# Side-chain replacements in a nanobody against a putative restriction endonuclease domain

The target is a putative restriction endonuclease domain-containing protein from Oscillatoriales, and the sequence used may be just one domain of it. The binder is a 123-residue nanobody. All structures and binding outcomes here are predictions from modeled complexes, not measurements.

Target sequence: MSLHFARLKTIEKRQQYEQRGIREYWIVDPQARVVMLMVLVNGSYQATEFTGNQQIISRTFPELKLTAEQVLEAA

Starting nanobody: QVQLVESGGGLVQAGGSLRLSCAASGSIGIILLMGWYRQAPGKERELVAAINFNGIEVYADSVKGRFTISRDNAKNTVYLQMNSLKPEDTAVYYCNFLVLEYENGENVVQFYWGKGTPVTVSS

The two are predicted to dock like this:
């Protein structure tokens, strides 16, 4: 899958999730070693990145107790 | 299609106990967190308890010492043991799973919610 095609699928996923009213979802990128939290705010997603030993901060689960590295290792 | 199915709710007298269960049906990815929320009429939904895939448990202050969360990973099931129930515990209880899935070339974490199971605690 080309990089351009992967980016198009990512845009389609955001649009589908917005139409479904998904309040929060995460993108986990093992190659870039990043966990990106996508939170729906005023009709658009705001992204926050977490890496390494950073604790993931989720408004849905404020005391989640997971680091980005732990999630990436589960992937 | 993953569906979460709650059971174990009902009517109980104050001081009594109930055990809630929530199981995922269908094929599910890696469950990062299982949780219980509740919503009483006219109030906002609140976290009751959660357990992450490392086994770390979190409880709302109002239920600490009375409620215990547990899980059976082989069955993709979470439990909530509710002891010493009080009338203020009356609510609809919802389970929630945070799931890591591989979707169209991407690793995505999604939130799944059950339909809820009513709990009524009479005085």
């Amino acid at each position: 899958m080309s990089l351009h095609f992967a980016r198009l699928k990512t845009i389609e996923k955001r649009q589908q999730y917005e139409q479904r009213g998904i309040r929060e979802y995460w993108i986990v990128d093992p190659q870039a070693r990043v966990v990106m939290l996508m939170v729906l705010v005023n009709g658009s997603y705001q992204a926050t990145e977490f890496t390494g030993n950073q604790q993931i901060i989720s408004r849905t689960f404020p005391e989640l107790k997971l680091t980005a590295e732990q999630v990436l290792e589960a992937a | 299609q993953v569906q979460l199915v709650e059971s174990g709710g009902g009517l109980v007298q104050a001081g009594g106990s109930l055990r809630l269960s929530c199981a995922a049906s269908g094929s599910i990815g890696i469950i990062l967190l299982m949780g219980w929320y509740r919503q009483a009429p006219g109030k906002e939904r609140e976290l009751v308890a959660a357990i992450n895939f490392n086994g770390i448990e979190v409880y709302a202050d109002s239920v600490k010492g009375r409620f215990t969360i547990s899980r059976d990973n082989a069955k993709n099931t979470v439990y909530l043991q509710m002891n010493s129930l009080k009338p203020e515990d009356t609510a609809v209880y919802y389970c929630n799973f945070l799931v890591l899935e591989y979707e169209n070339g991407e690793n995505v974490v999604q939130f799944y919610w059950g339909k809820g199971t009513p709990v009524t605690v009479s005085s």

Numbering runs sequentially along each chain, without an antibody scheme. The site on the target comprised a helix carrying K9, K13 and Y17, a strand from E24 to V28, a loop around F61 and a helix carrying V71 and A74. Each design was built on, and compared with, the best one so far, called the baseline.

## L33->M/F111->R

In the nanobody's CDR1, L33 touched target F61 and L64. In CDR3, F111 lay against target E24, W26, T60 and F61. The pair seemed to hurt predicted binding and was dropped.

M33 added target E63, but R111 kept only T60 and F61, and binder V109 lost its backbone hydrogen bond to target W26. A charged side chain probably suited this aromatic patch poorly.

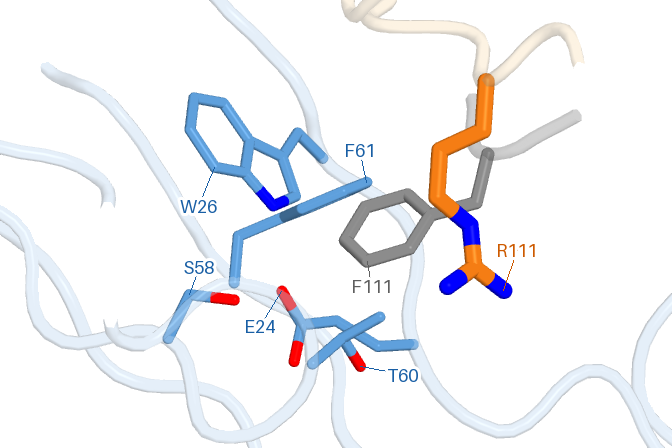
F111->R near target W26, T60 and F61, with the old side chain gray, the new one orange and target residues blue. Dashes in these pictures mark polar contacts in a single prediction; only those that persist from model to model count as bonds in the text.

## N52->D/V108->I

N52 in CDR2 touched target L66 and hydrogen-bonded to the backbone of L64 and K65, while V108 in CDR3 touched target K13. The model indicated improved binding, and this design became the baseline.

D52 kept only the L66 contact, and I108 settled against target I27. Better hydrophobic packing may have outweighed the lost hydrogen bonds, but neither replacement was tested alone.

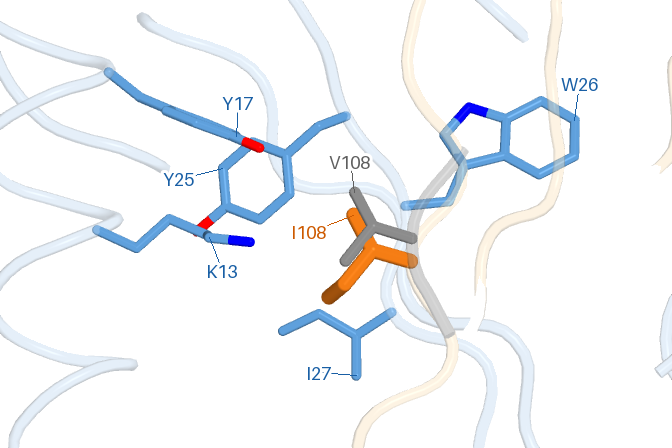
V108->I near target K13, Y25 and I27.

## L32->K/A50->Y

L32 in CDR1 grazed target W26, L66, V71 and A74, and A50 in CDR2 touched target F61. Predicted affinity turned out lower, so the baseline stayed.

K32 hydrogen-bonded to the target backbone at A74 and Y50 at K65, while binder Y37 lost its bond to target T60. Placing lysine in nonpolar surroundings may have cost more than the new bonds returned.

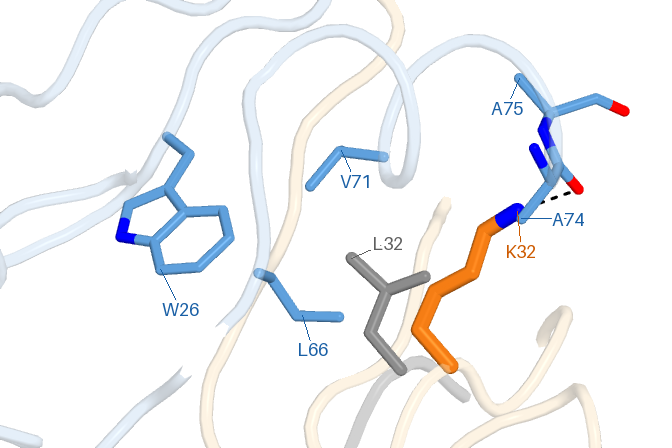
L32->K near target W26, V71 and A74.

## D52->Y/N104->Y

D52 rested on target L66, and N104 in CDR3 brushed target M1 and K9. Under these replacements, predicted affinity hardly moved, and neither was kept.

Y52 touched target K65 and L66 and bonded to the K65 backbone, while Y104 made only glancing contacts. Losses elsewhere, including binder L33 against target F61, may have offset any gain.

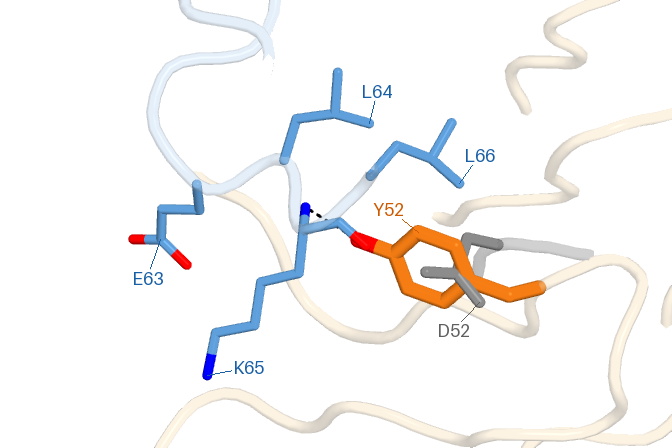
D52->Y near target L64, K65 and L66.

## E106->S/N107->F

In CDR3, E106 hydrogen-bonded to target T10, and N107 paired backbone to backbone with target V28. The changes seemed not to matter for predicted binding and were set aside.

S106 gave up its hydrogen bond. F107 preserved the pairing, which needs no particular side chain, and reached target P30 and A75. Either the effects canceled or both were small.

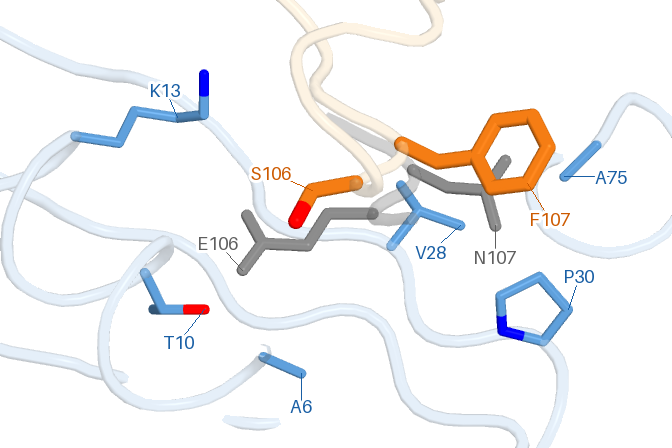
E106->S/N107->F near target T10, V28 and P30.

## L32->H/L100->K

L32 lay loosely near target V71, while L100 in CDR3 nestled against target V28, A74 and A75. The model indicated severely impaired binding, and the baseline stood.

No reliable pose emerged, so new contacts could not be read. Both replacements put polar groups where leucine had faced hydrophobic surface, a plausible cause.

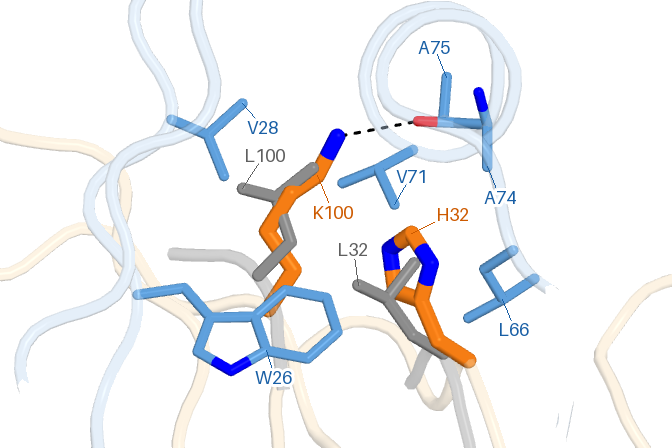
L32->H/L100->K near target V28, V71 and A74.

## N107->Q/I108->R

N107 paired with target V28, and I108 leaned on target I27. Predicted affinity came out far lower, and the pair was discarded.

Q107 retained the pairing, but R108 left I27 for target K13, and binder Y37 lost its bond to target T60. Repulsion between arginine and lysine was a likely contributor, especially as phenylalanine had been tolerated at binder position 107.

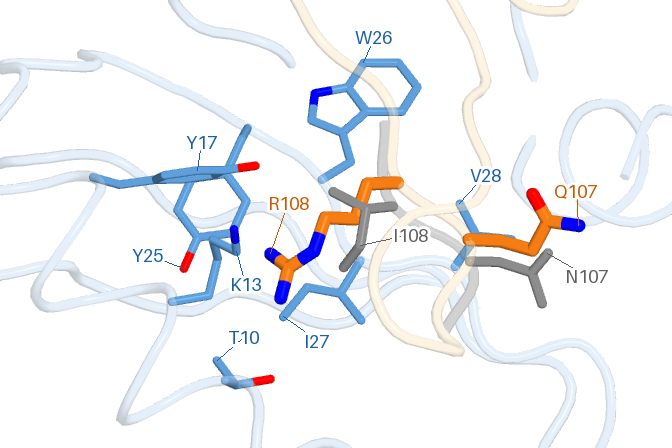
N107->Q/I108->R near target K13, I27 and V28.

## L98->W/V109->F

Both CDR3 residues touched target W26, and V109 also paired with its backbone. With these replacements, predicted affinity fell steeply, so neither was carried forward.

The complex could not be modeled with confidence. Two added rings probably crowded the space around the target's tryptophan.

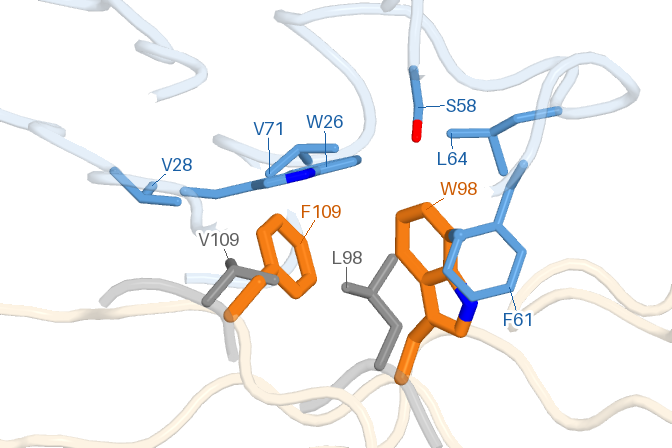
L98->W/V109->F near target W26, V28 and F61.

## F53->P/L98->Y

F53 in CDR2 covered target L66, Q70 and A74, and L98 touched target W26. The pair seemed to hurt predicted binding badly and was rejected.

P53 made no lasting contact, while Y98 touched target W26 and F61. Proline may have distorted CDR2, or a ring at position 98 may again have been too bulky.

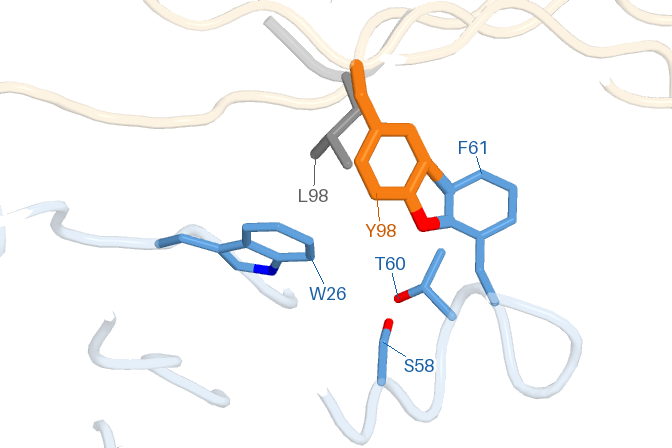
L98->Y near target W26 and F61.

## F53->M/L98->V

The same positions, facing target L66, Q70 and A74 and target W26 respectively, next received methionine and valine. The model indicated essentially unaltered binding, and the baseline remained.

M53 reproduced the phenylalanine's contacts. V98 shifted to target F61, while binder F111 picked up W26. Nonaromatic hydrophobic side chains appeared adequate at both positions.

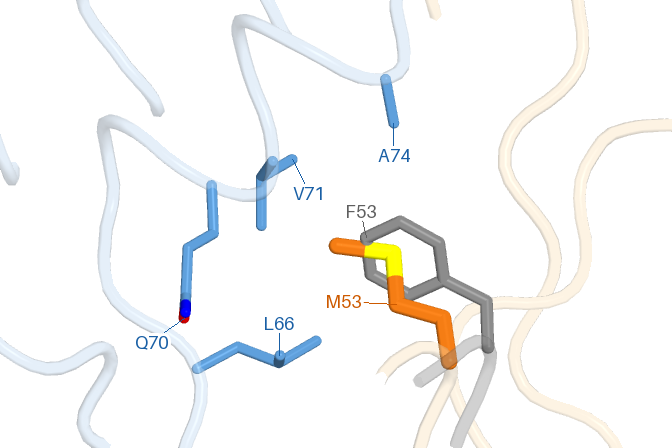
F53->M near target L66, Q70 and A74.

## N54->M/E103->D

N54 in CDR2 skimmed target L66 and Q70, and E103 in CDR3 formed a salt bridge with target K13. Predicted affinity turned out about the same, so neither replacement was adopted.

M54 lay against Q70, and D103 kept the salt bridge. The charge at position 103 may have mattered more than its reach.

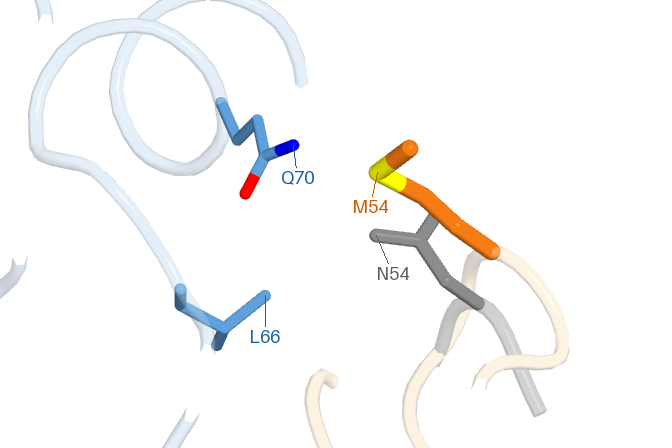
N54->M near target L66 and Q70.

## N104->R/F111->L

N104 lightly touched target M1 and K9, and F111 rested on target E24, T60 and F61. Under this pair, predicted affinity moved downward, and the baseline was retained.

R104 brought a positive charge close to target K13. L111 kept only F61, and binder Y37 lost its bond to target T60. Repulsion and reduced coverage could both have contributed.

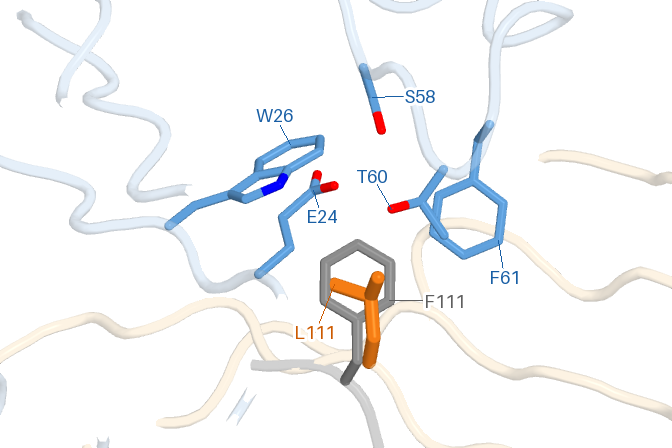
F111->L near target E24, T60 and F61.

## A50->Y/I108->W

A50 touched target F61, and I108 touched target I27. The replacements seemed to make little difference to predicted binding and were not kept.

W108 spread over target K13, R14, Y17 and Y25, and Y50 again bonded to the target's K65 backbone. As in the earlier A50->Y design, binder L33, Y37 and F53 lost contacts, which may have offset the larger footprint.

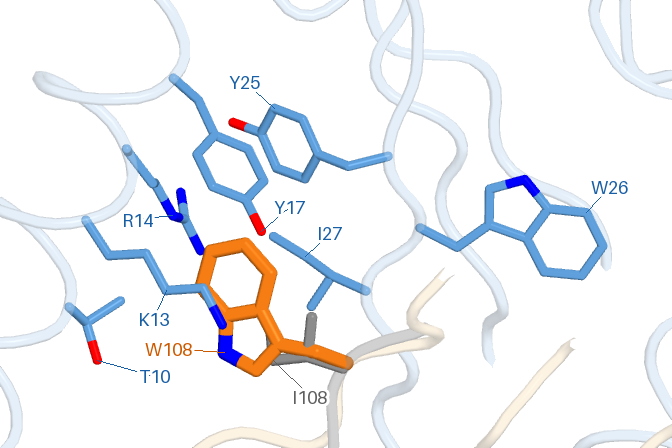
I108->W near target K13, R14, Y17 and Y25.

## L100->W/V109->M

L100 sat against target V28, A74 and A75, and V109 paired with target W26. The model indicated greatly impaired binding, and the design was dropped.

W100 lost A74, while M109 kept the pairing and extended to target V28 and V71. These contacts did not explain so large a drop, though crowding around V28 was possible.

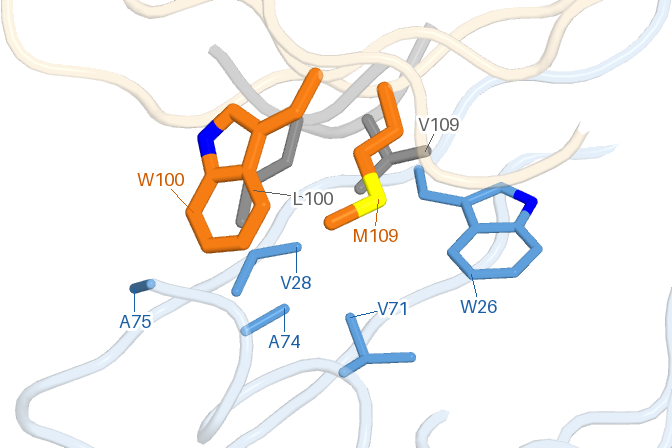
L100->W/V109->M near target W26, V28 and A74.

## I30->Q/E106->R

I30 in CDR1 grazed target A74, and E106 hydrogen-bonded to target T10. Predicted affinity proved lower, leaving the baseline in place.

Q30 stayed marginal. R106 lay against target K9 and T10 without the hydrogen bond. Since serine had given up that bond with little net effect, positive charge beside the lysine-bearing helix was the likelier problem.

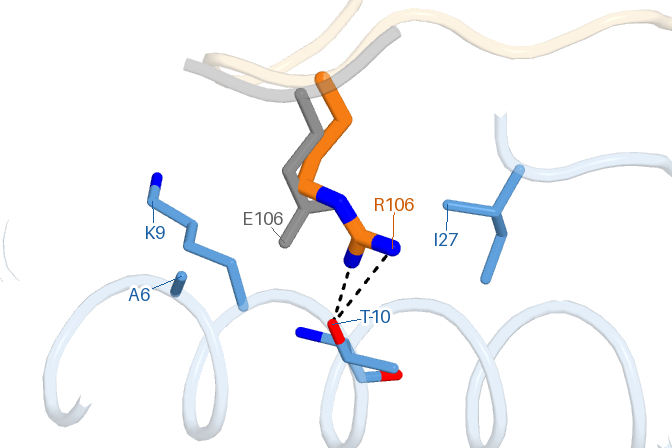
E106->R near target K9 and T10.

## F53->L/E106->L

F53 covered target L66, Q70 and A74, and E106 bonded to target T10. With leucine at both positions, predicted affinity moved upward, making this the new baseline.

L53 only brushed the target, while L106 rested on target K9. Binder I30 gained contact with target A74, I108 reached target Y25, and the N104 backbone bonded to K9. Leucine may have suited the lysine's hydrocarbon stem, though the benefit could have come from either replacement.

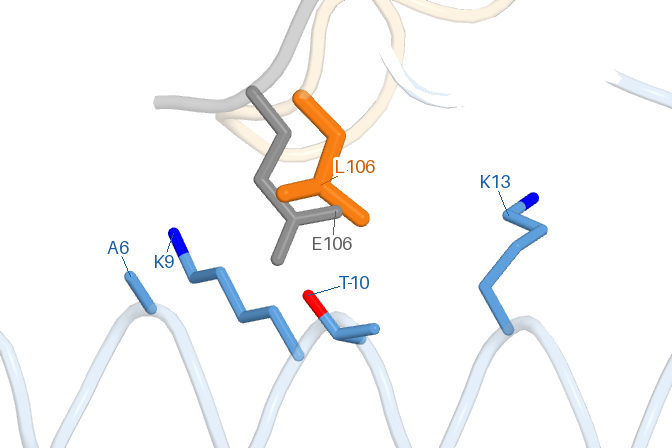
E106->L near target K9, T10 and K13.

## N104->D/Q110->L

N104 bonded through its backbone to target K9, and Q110 in CDR3 hydrogen-bonded to target Y17. The pair seemed to help predicted binding and was carried forward as the baseline.

D104 formed a salt bridge with target K13, and L110 lay against Y17, which now hydrogen-bonded to binder E103. Binder L106 and I108 also met K13, though I108 left target I27. Complementary charge and nonpolar packing plausibly worked together.

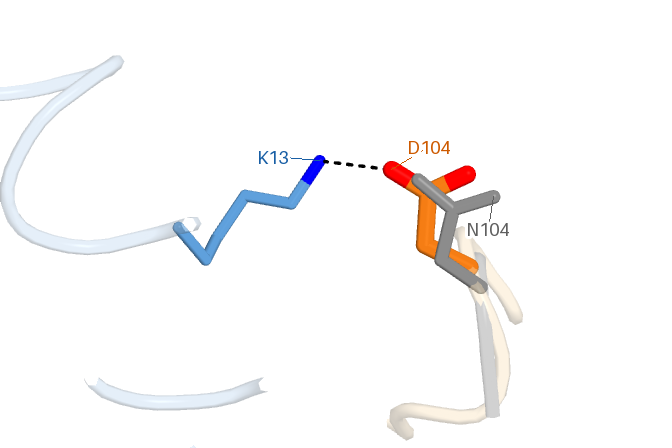
N104->D beside target K13.

## E57->T/N107->Y

E57 in CDR2 had no persistent target contact, and N107 paired with target V28. The model indicated much the same binding, so the baseline held.

T57 also stayed clear of the target. Y107 kept the pairing and reached target P30 and A75, as phenylalanine had, again without evident benefit.

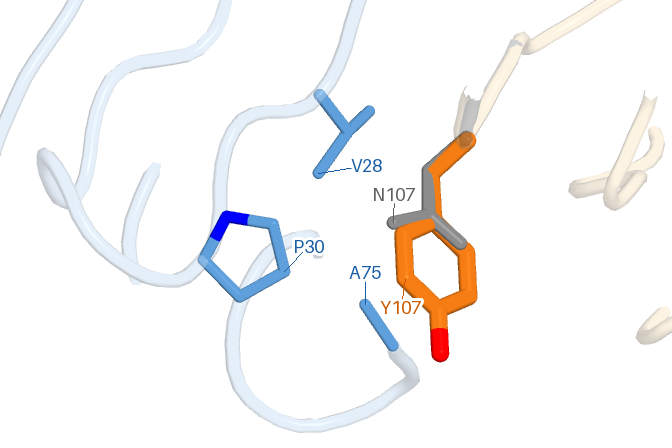
N107->Y near target V28, P30 and A75.

## L32->V/L33->Y

L32 touched target V71, and L33 touched target F61. Predicted affinity turned out roughly unchanged, and the pair was not adopted.

V32 shifted to target L66. Y33 kept F61, added target L64 and hydrogen-bonded to target E63. The extra contacts did not account for the flat result, but position 32 appeared to accept another aliphatic residue.

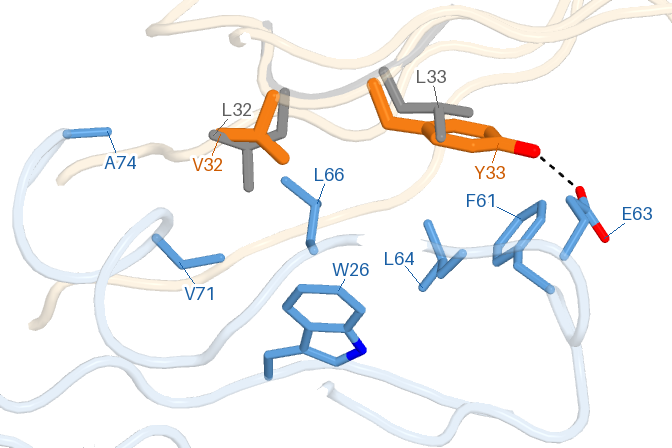
L32->V/L33->Y near target F61, E63, L66 and V71.

## The resulting nanobody

The best design carried N52->D/F53->L/N104->D/E106->L/V108->I/Q110->L. Its predicted binding was far better than that of the starting nanobody, and its interface was modeled with confidence.

Final nanobody: QVQLVESGGGLVQAGGSLRLSCAASGSIGIILLMGWYRQAPGKERELVAAIDLNGIEVYADSVKGRFTISRDNAKNTVYLQMNSLKPEDTAVYYCNFLVLEYEDGLNIVLFYWGKGTPVTVSS

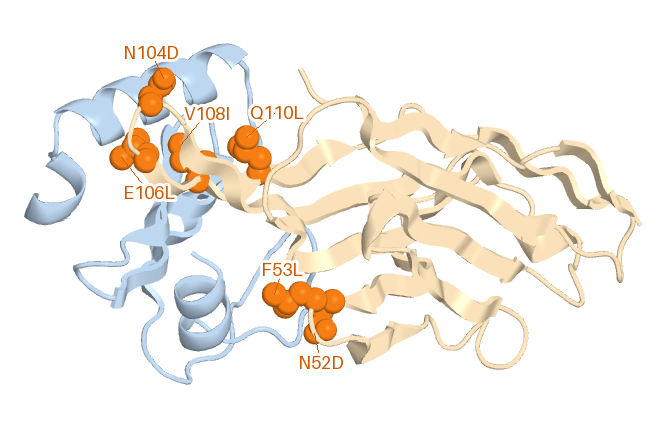
The final complex, with the target pale blue, the binder pale orange and side chains that differ from the start shown as orange spheres.

## What this target wants from a binder

The predictions favored a CDR3 running along the target's strand, with binder N107 and V109 pairing with the backbone of target V28 and W26. They favored modest aliphatic side chains at binder positions 98, 100 and 109. Every design that enlarged one of these fared far worse, although each carried a second replacement.

Around target F61, the models favored keeping binder F111, supported by L33, Y37, L47 and N96. Along the helix bearing target K9, K13 and Y17, they favored acidic residues at binder positions 103 and 104 and hydrophobic ones at 106, 108 and 110. Binder positions 32 and 53, near the other helix, did best with nonpolar side chains, proline at 53 excepted.

The predictions argued against positive charge near target K9 and K13, polar or charged groups at binder positions 32, 100 and 111, and extra bulk beside target W26 and V28. Added contacts alone were a poor guide to predicted affinity.